The target was the methionine-rich copper-binding protein CopC from Acinetobacter apis.

Target sequence: MLLIQKSFKKRRHVMLFISLIMASVSTFAHVHLASATPYANSFLNQQPQKITLHFSSDVVLTNVKLLNEEGHDIKLNHAFNHDLKKTFHIAVPHLNSGRYIVRLSIAEKGGHDMHSEYSFSVR

Starting nanobody, with both chains numbered sequentially: QVQLQESGGGLVQAGGSLRLSCAASGTISGFGNMGWYRQAPGKERELVAGISTVGRTNYADSVKGRFTISRDNAKNTVYLQMNSLKPEDTAVYYCAVSGFYLSRDGSGTEYWGQGTQVTVSS

All structures and binding effects described here came from computation, and none was checked by experiment.

## Mutant 1: R56Y and G99D

The binder's Arg56, in CDR2, formed a salt bridge with target Glu117, close to the like-charged Arg103. In CDR3, the backbone of Gly99 hydrogen-bonded to target Ser116. Together, the replacements were predicted to diminish binding sharply, and no reliable pose emerged. Losing the salt bridge or crowding the backbone contact could have been responsible.

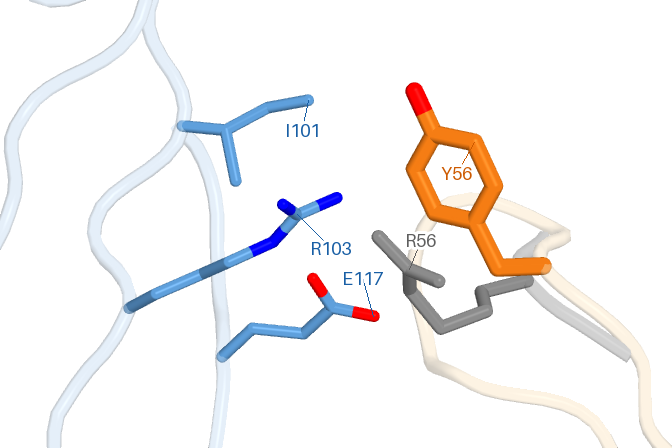
R56Y overlaid on the parent's pose, with the old side chain gray, the new one orange, and target Ile101, Arg103 and Glu117 blue. Throughout, dashed lines are the polar contacts of just the one model drawn; the text goes by what most predictions agree on, which may be fewer bonds.

## Mutant 2: F31V

Phe31, in the binder's CDR1, rested against target Leu33, Ser35, Ala36, Ala40 and Tyr118. With valine there, predicted binding was greatly diminished. The complex could not be modeled with confidence, perhaps because valine was too short to cover this largely nonpolar patch.

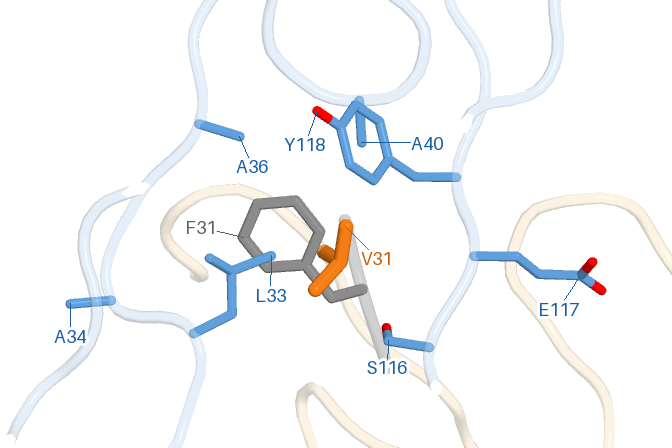
F31V near target Leu33, Ala36, Ala40 and Tyr118.

## Mutant 3: F100V

The ring of CDR3's Phe100 lay among target Val31, His32, Ile106, Met114, His115 and Ser116. Valine was predicted to diminish binding severely and left the binder's placement uncertain. Its small side chain probably left much of the ring's space empty.

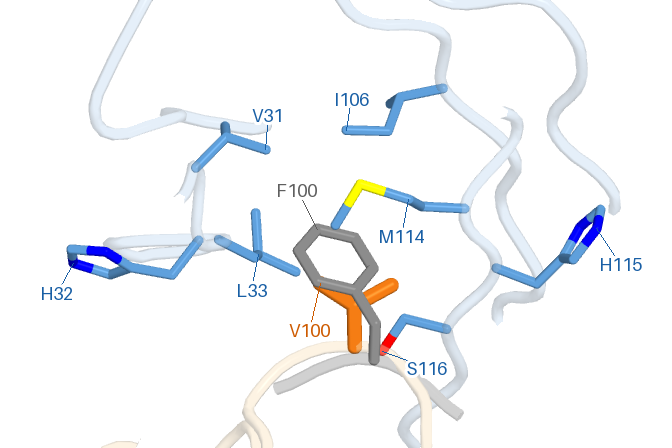
F100V overlaid on the parent's pose, near target Val31, Ile106 and Met114.

## Mutant 4: F31Y

This replacement added a hydroxyl to the binder's Phe31, whose ring touched target Leu33, Ser35, Ala36, Ala40 and Tyr118. It was predicted to diminish binding. Tyrosine hydrogen-bonded to the backbone of target Ala36 but lost contact with Ala40 and Tyr118, suggesting that the bond did not repay the lost packing.

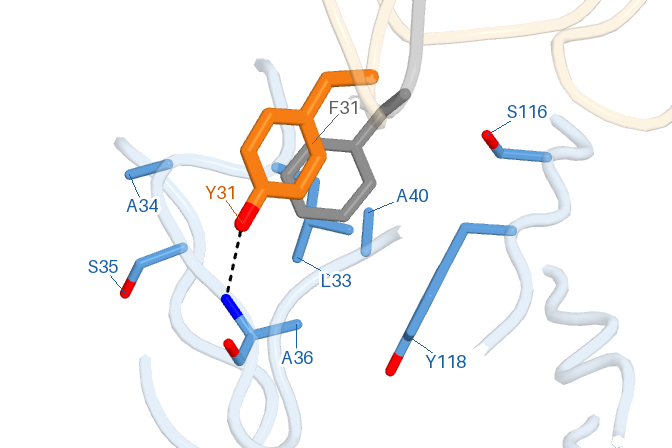
F31Y near target Leu33, Ala36, Ala40 and Tyr118.

## Mutant 5: F100Y

Here the hydroxyl went onto the binder's Phe100, beside target Val31, Ile106 and Met114. Modeled binding diminished steeply, with no dependable pose. A polar group at the ring's tip may have lacked either room or a hydrogen-bonding partner.

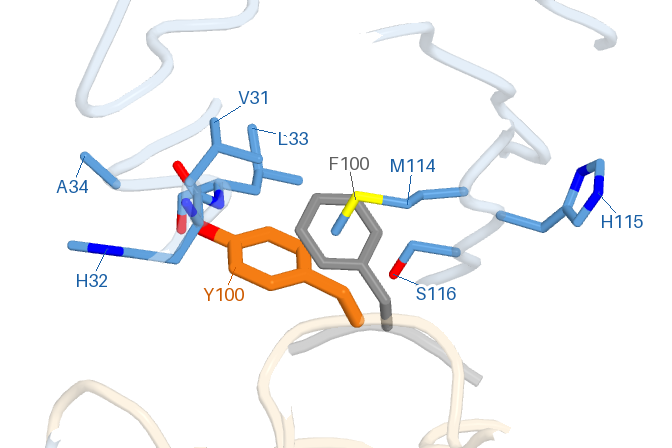
F100Y overlaid on the parent's pose, near target Val31, His32 and Met114.

## Mutant 6: R56Y

The binder's Arg56, the salt-bridge partner of target Glu117, was now replaced alone. This was predicted to diminish binding greatly, again without a trustworthy pose. Neutral tyrosine could not supply the charge pairing, which likely mattered more than any repulsion from target Arg103. R56Y could therefore account for the first mutant's result, leaving the effect of G99D unknown.

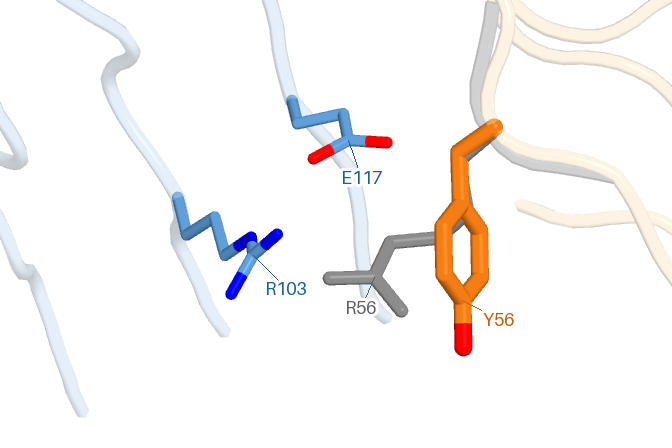
R56Y overlaid on the parent's pose, near target Arg103 and Glu117.

## Mutant 7: T109M

Thr109, in the binder's CDR3, made no consistent contact with the target. Methionine was predicted to diminish binding markedly, and no convincing complex formed. The contacts did not explain this, although a change in loop shape was possible.

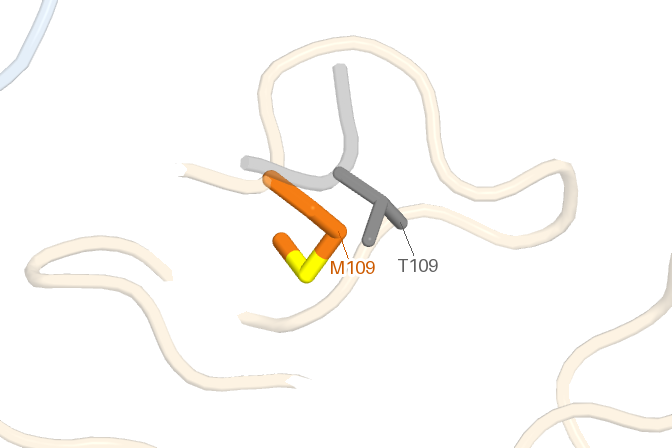
T109M, with no target residue close enough to show.

## Mutant 8: Y101S

CDR3's Tyr101 shared a backbone-to-backbone hydrogen bond with target His115 and leaned on His115, Ser116 and Glu117. Serine was predicted to boost binding, so this mutant became the parent sequence. It kept the backbone bond and added another hydrogen bond to the backbone of His115. A small hydroxyl close to the main chain apparently suited this strand better than a bulky ring.

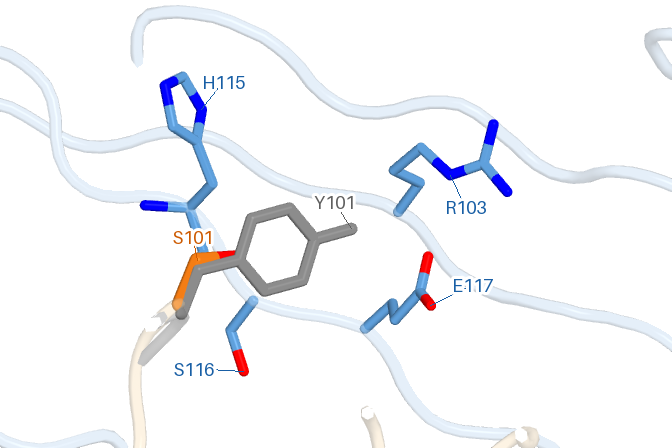
Y101S near target His115, Ser116 and Glu117.

## Mutant 9: T53S and G108T

CDR2's Thr53 hydrogen-bonded to the backbone of target Glu117, while CDR3's Gly108 only grazed target His30. The pair was predicted to boost binding, and both replacements entered the parent sequence. Ser53 retained the hydrogen bond, Thr108 settled against target Met114, and the backbone of binder Ser107 gained a hydrogen bond to target His30. The added CDR3 contacts offered a plausible reason, but neither replacement was tested alone.

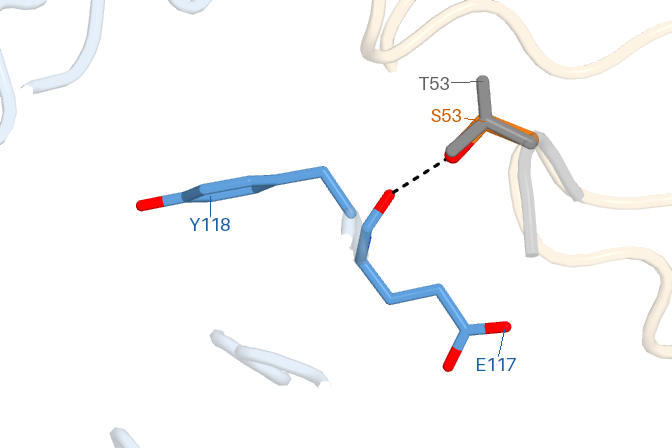
T53S near target Glu117 and Tyr118.

## Mutant 10: F100L

Leucine took the place of the binder's Phe100, which contacted target Val31, His32, Ile106 and Met114 through Ser116. The prediction was for much diminished binding, with the pose unresolved. Nonpolar character alone seemed insufficient without the broad, flat surface of a ring.

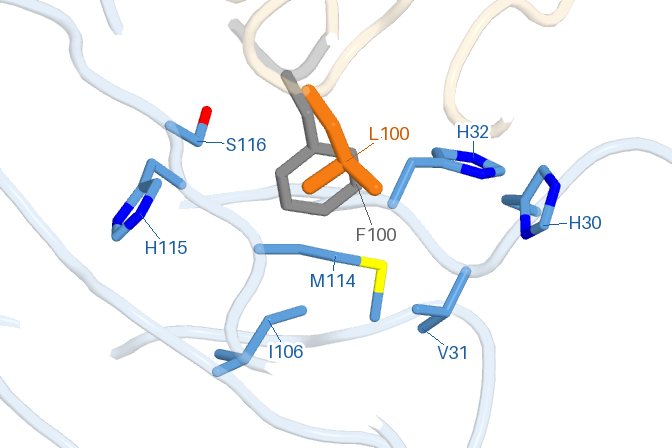
F100L near target Val31, Ile106 and Met114.

## Mutant 11: S52G and T108S

CDR2's Ser52 touched and hydrogen-bonded to target Glu117, and the binder's Thr108 lay against target Met114. These replacements were predicted to diminish binding substantially. Gly52 had no lasting target contact, and Ser108 only brushed Met114. Removing a hydroxyl from one position and a methyl from the other probably loosened both sites, in unknown proportions.

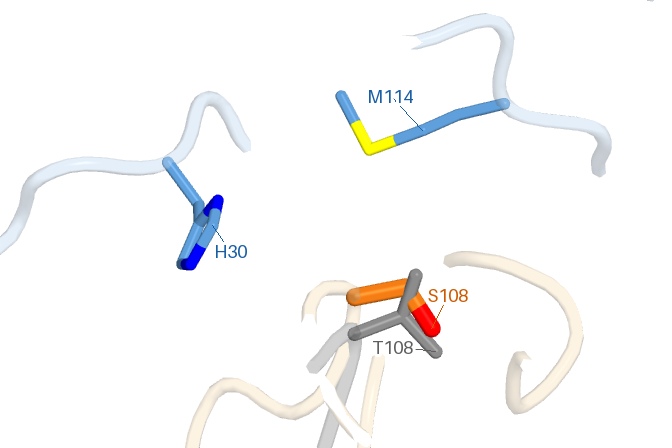
T108S near target His30 and Met114.

## Mutant 12: G30Y

Gly30, in the binder's CDR1, made only glancing contact with target Ala40, Asn41 and Tyr118. Tyrosine diminished predicted binding. Its ring packed against Ala40, but the hydrogen bond between binder Ser107 and target His30 disappeared. The added bulk may have shifted the binder enough to disturb CDR3.

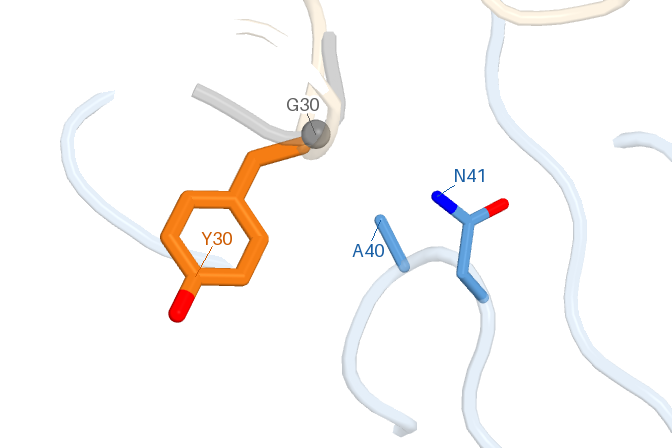
G30Y near target Ala40 and Asn41.

## Mutant 13: V54T

CDR2's Val54 sat against target Ile101, Glu117, Tyr118 and Ser119. The similarly shaped threonine was predicted to diminish binding. It gained a hydrogen bond to Glu117 and lost contact with Ser119, while binder Arg56 picked up packing against target Arg103 and Glu117. Burying a hydroxyl beside target Ile101 and Tyr118 may have cost more than the new bond returned.

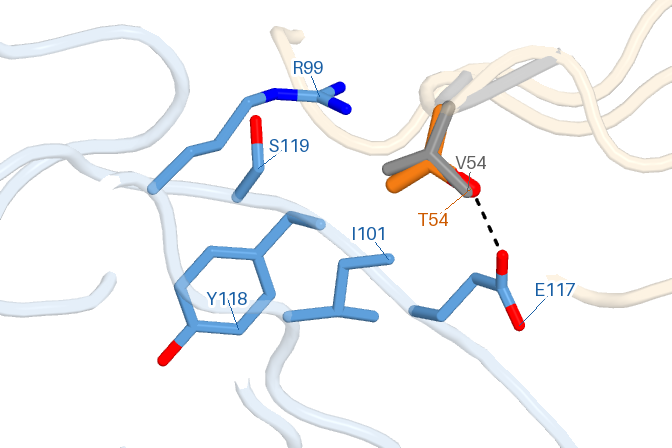
V54T near target Ile101, Glu117, Tyr118 and Ser119.

## Mutant 14: S101T

This replacement added a methyl to the binder's Ser101, which made two hydrogen bonds with the backbone of target His115. Binding was predicted to diminish drastically, and the model found no secure pose. Since the larger tyrosine had been accommodated, the likely problem was branching next to the backbone rather than overall size.

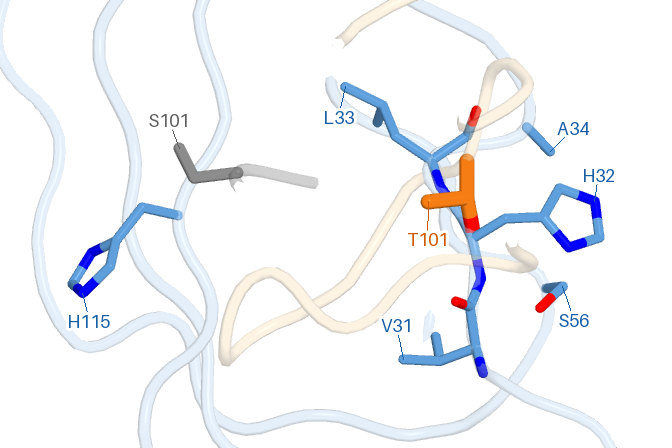
S101T overlaid on the parent's pose, near target His32 and His115.

## Mutant 15: S52A and S53R

Both binder serines hydrogen-bonded to target Glu117, with Ser53 engaging its backbone. Replacing them was predicted to diminish binding heavily and gave no credible pose. Alanine lacked the hydroxyl, and arginine may have been too long for the site, but their effects could not be separated.

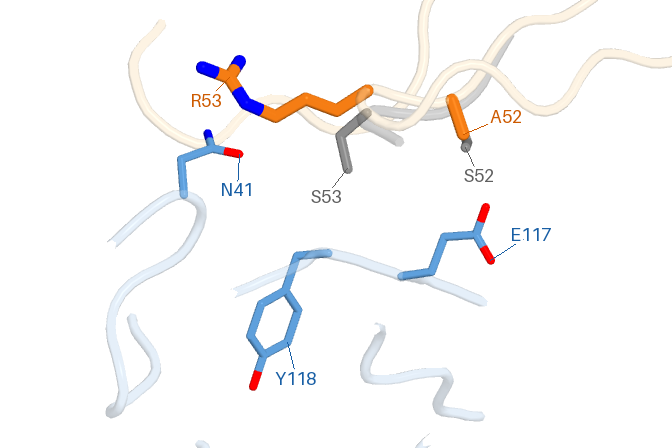
S52A and S53R overlaid on the parent's pose, near target Asn41, Glu117 and Tyr118.

## Mutant 16: F100W

Tryptophan replaced the binder's Phe100 amid target Val31, His32, Ile106, Met114, His115 and Ser116. It was predicted to boost binding and was kept in the parent sequence. Trp100 preserved those contacts, reached target Phe55 and Leu104, and hydrogen-bonded to the backbone of target Val31. The larger ring probably filled the pocket more completely, with an NH placed to find a partner that tyrosine's hydroxyl may have missed.

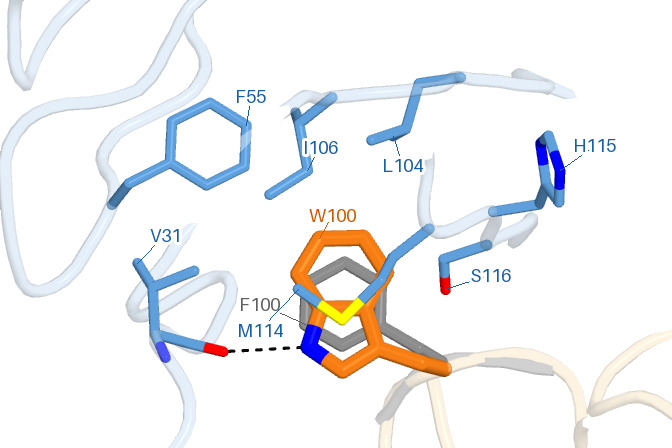
F100W near target Val31, Phe55, Leu104, Ile106 and Met114.

## What the predictions favored

The best design carried T53S, F100W, Y101S and G108T. It had a confidently modeled interface and was predicted to bind far better than the starting nanobody.

Final sequence: QVQLQESGGGLVQAGGSLRLSCAASGTISGFGNMGWYRQAPGKERELVAGISSVGRTNYADSVKGRFTISRDNAKNTVYLQMNSLKPEDTAVYYCAVSGWSLSRDGSTTEYWGQGTQVTVSS

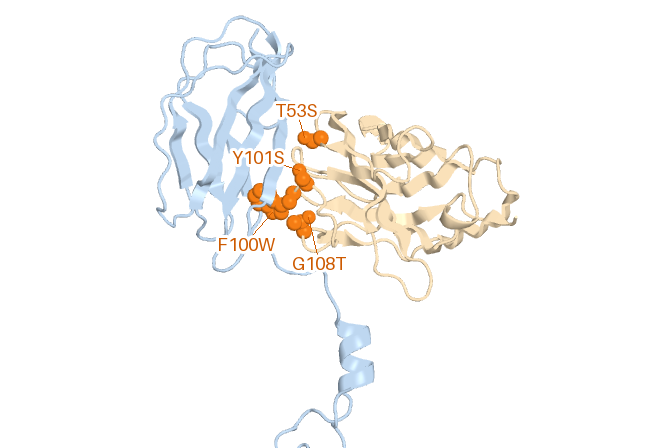
The final complex, with the target pale blue, the binder pale orange and the side chains that differ from the start as orange spheres.

The predictions favored two aromatic anchors on the binder: tryptophan at 100, in the pocket lined by target Val31, Phe55, Leu104, Ile106 and Met114, and phenylalanine at 31, between target Leu33 and Tyr118. Smaller aliphatic residues and tyrosine fared worse at both.

Along the target strand from Met114 to Ser119, the preferred design used binder Gly99 and a small, unbranched Ser101 for backbone hydrogen bonds, with Thr108 against Met114. Around target Glu117, it had small hydroxyl side chains at binder positions 52 and 53, nonpolar valine at 54 and positively charged arginine at 56.

The models argued against removing that charge, branching at binder position 101, adding a bulky ring at 30 or placing methionine at 109. They also disfavored trading nonpolar packing for a hydrogen bond, since new bonds helped most clearly when they reached the target's backbone and left the aromatic anchors' contacts intact.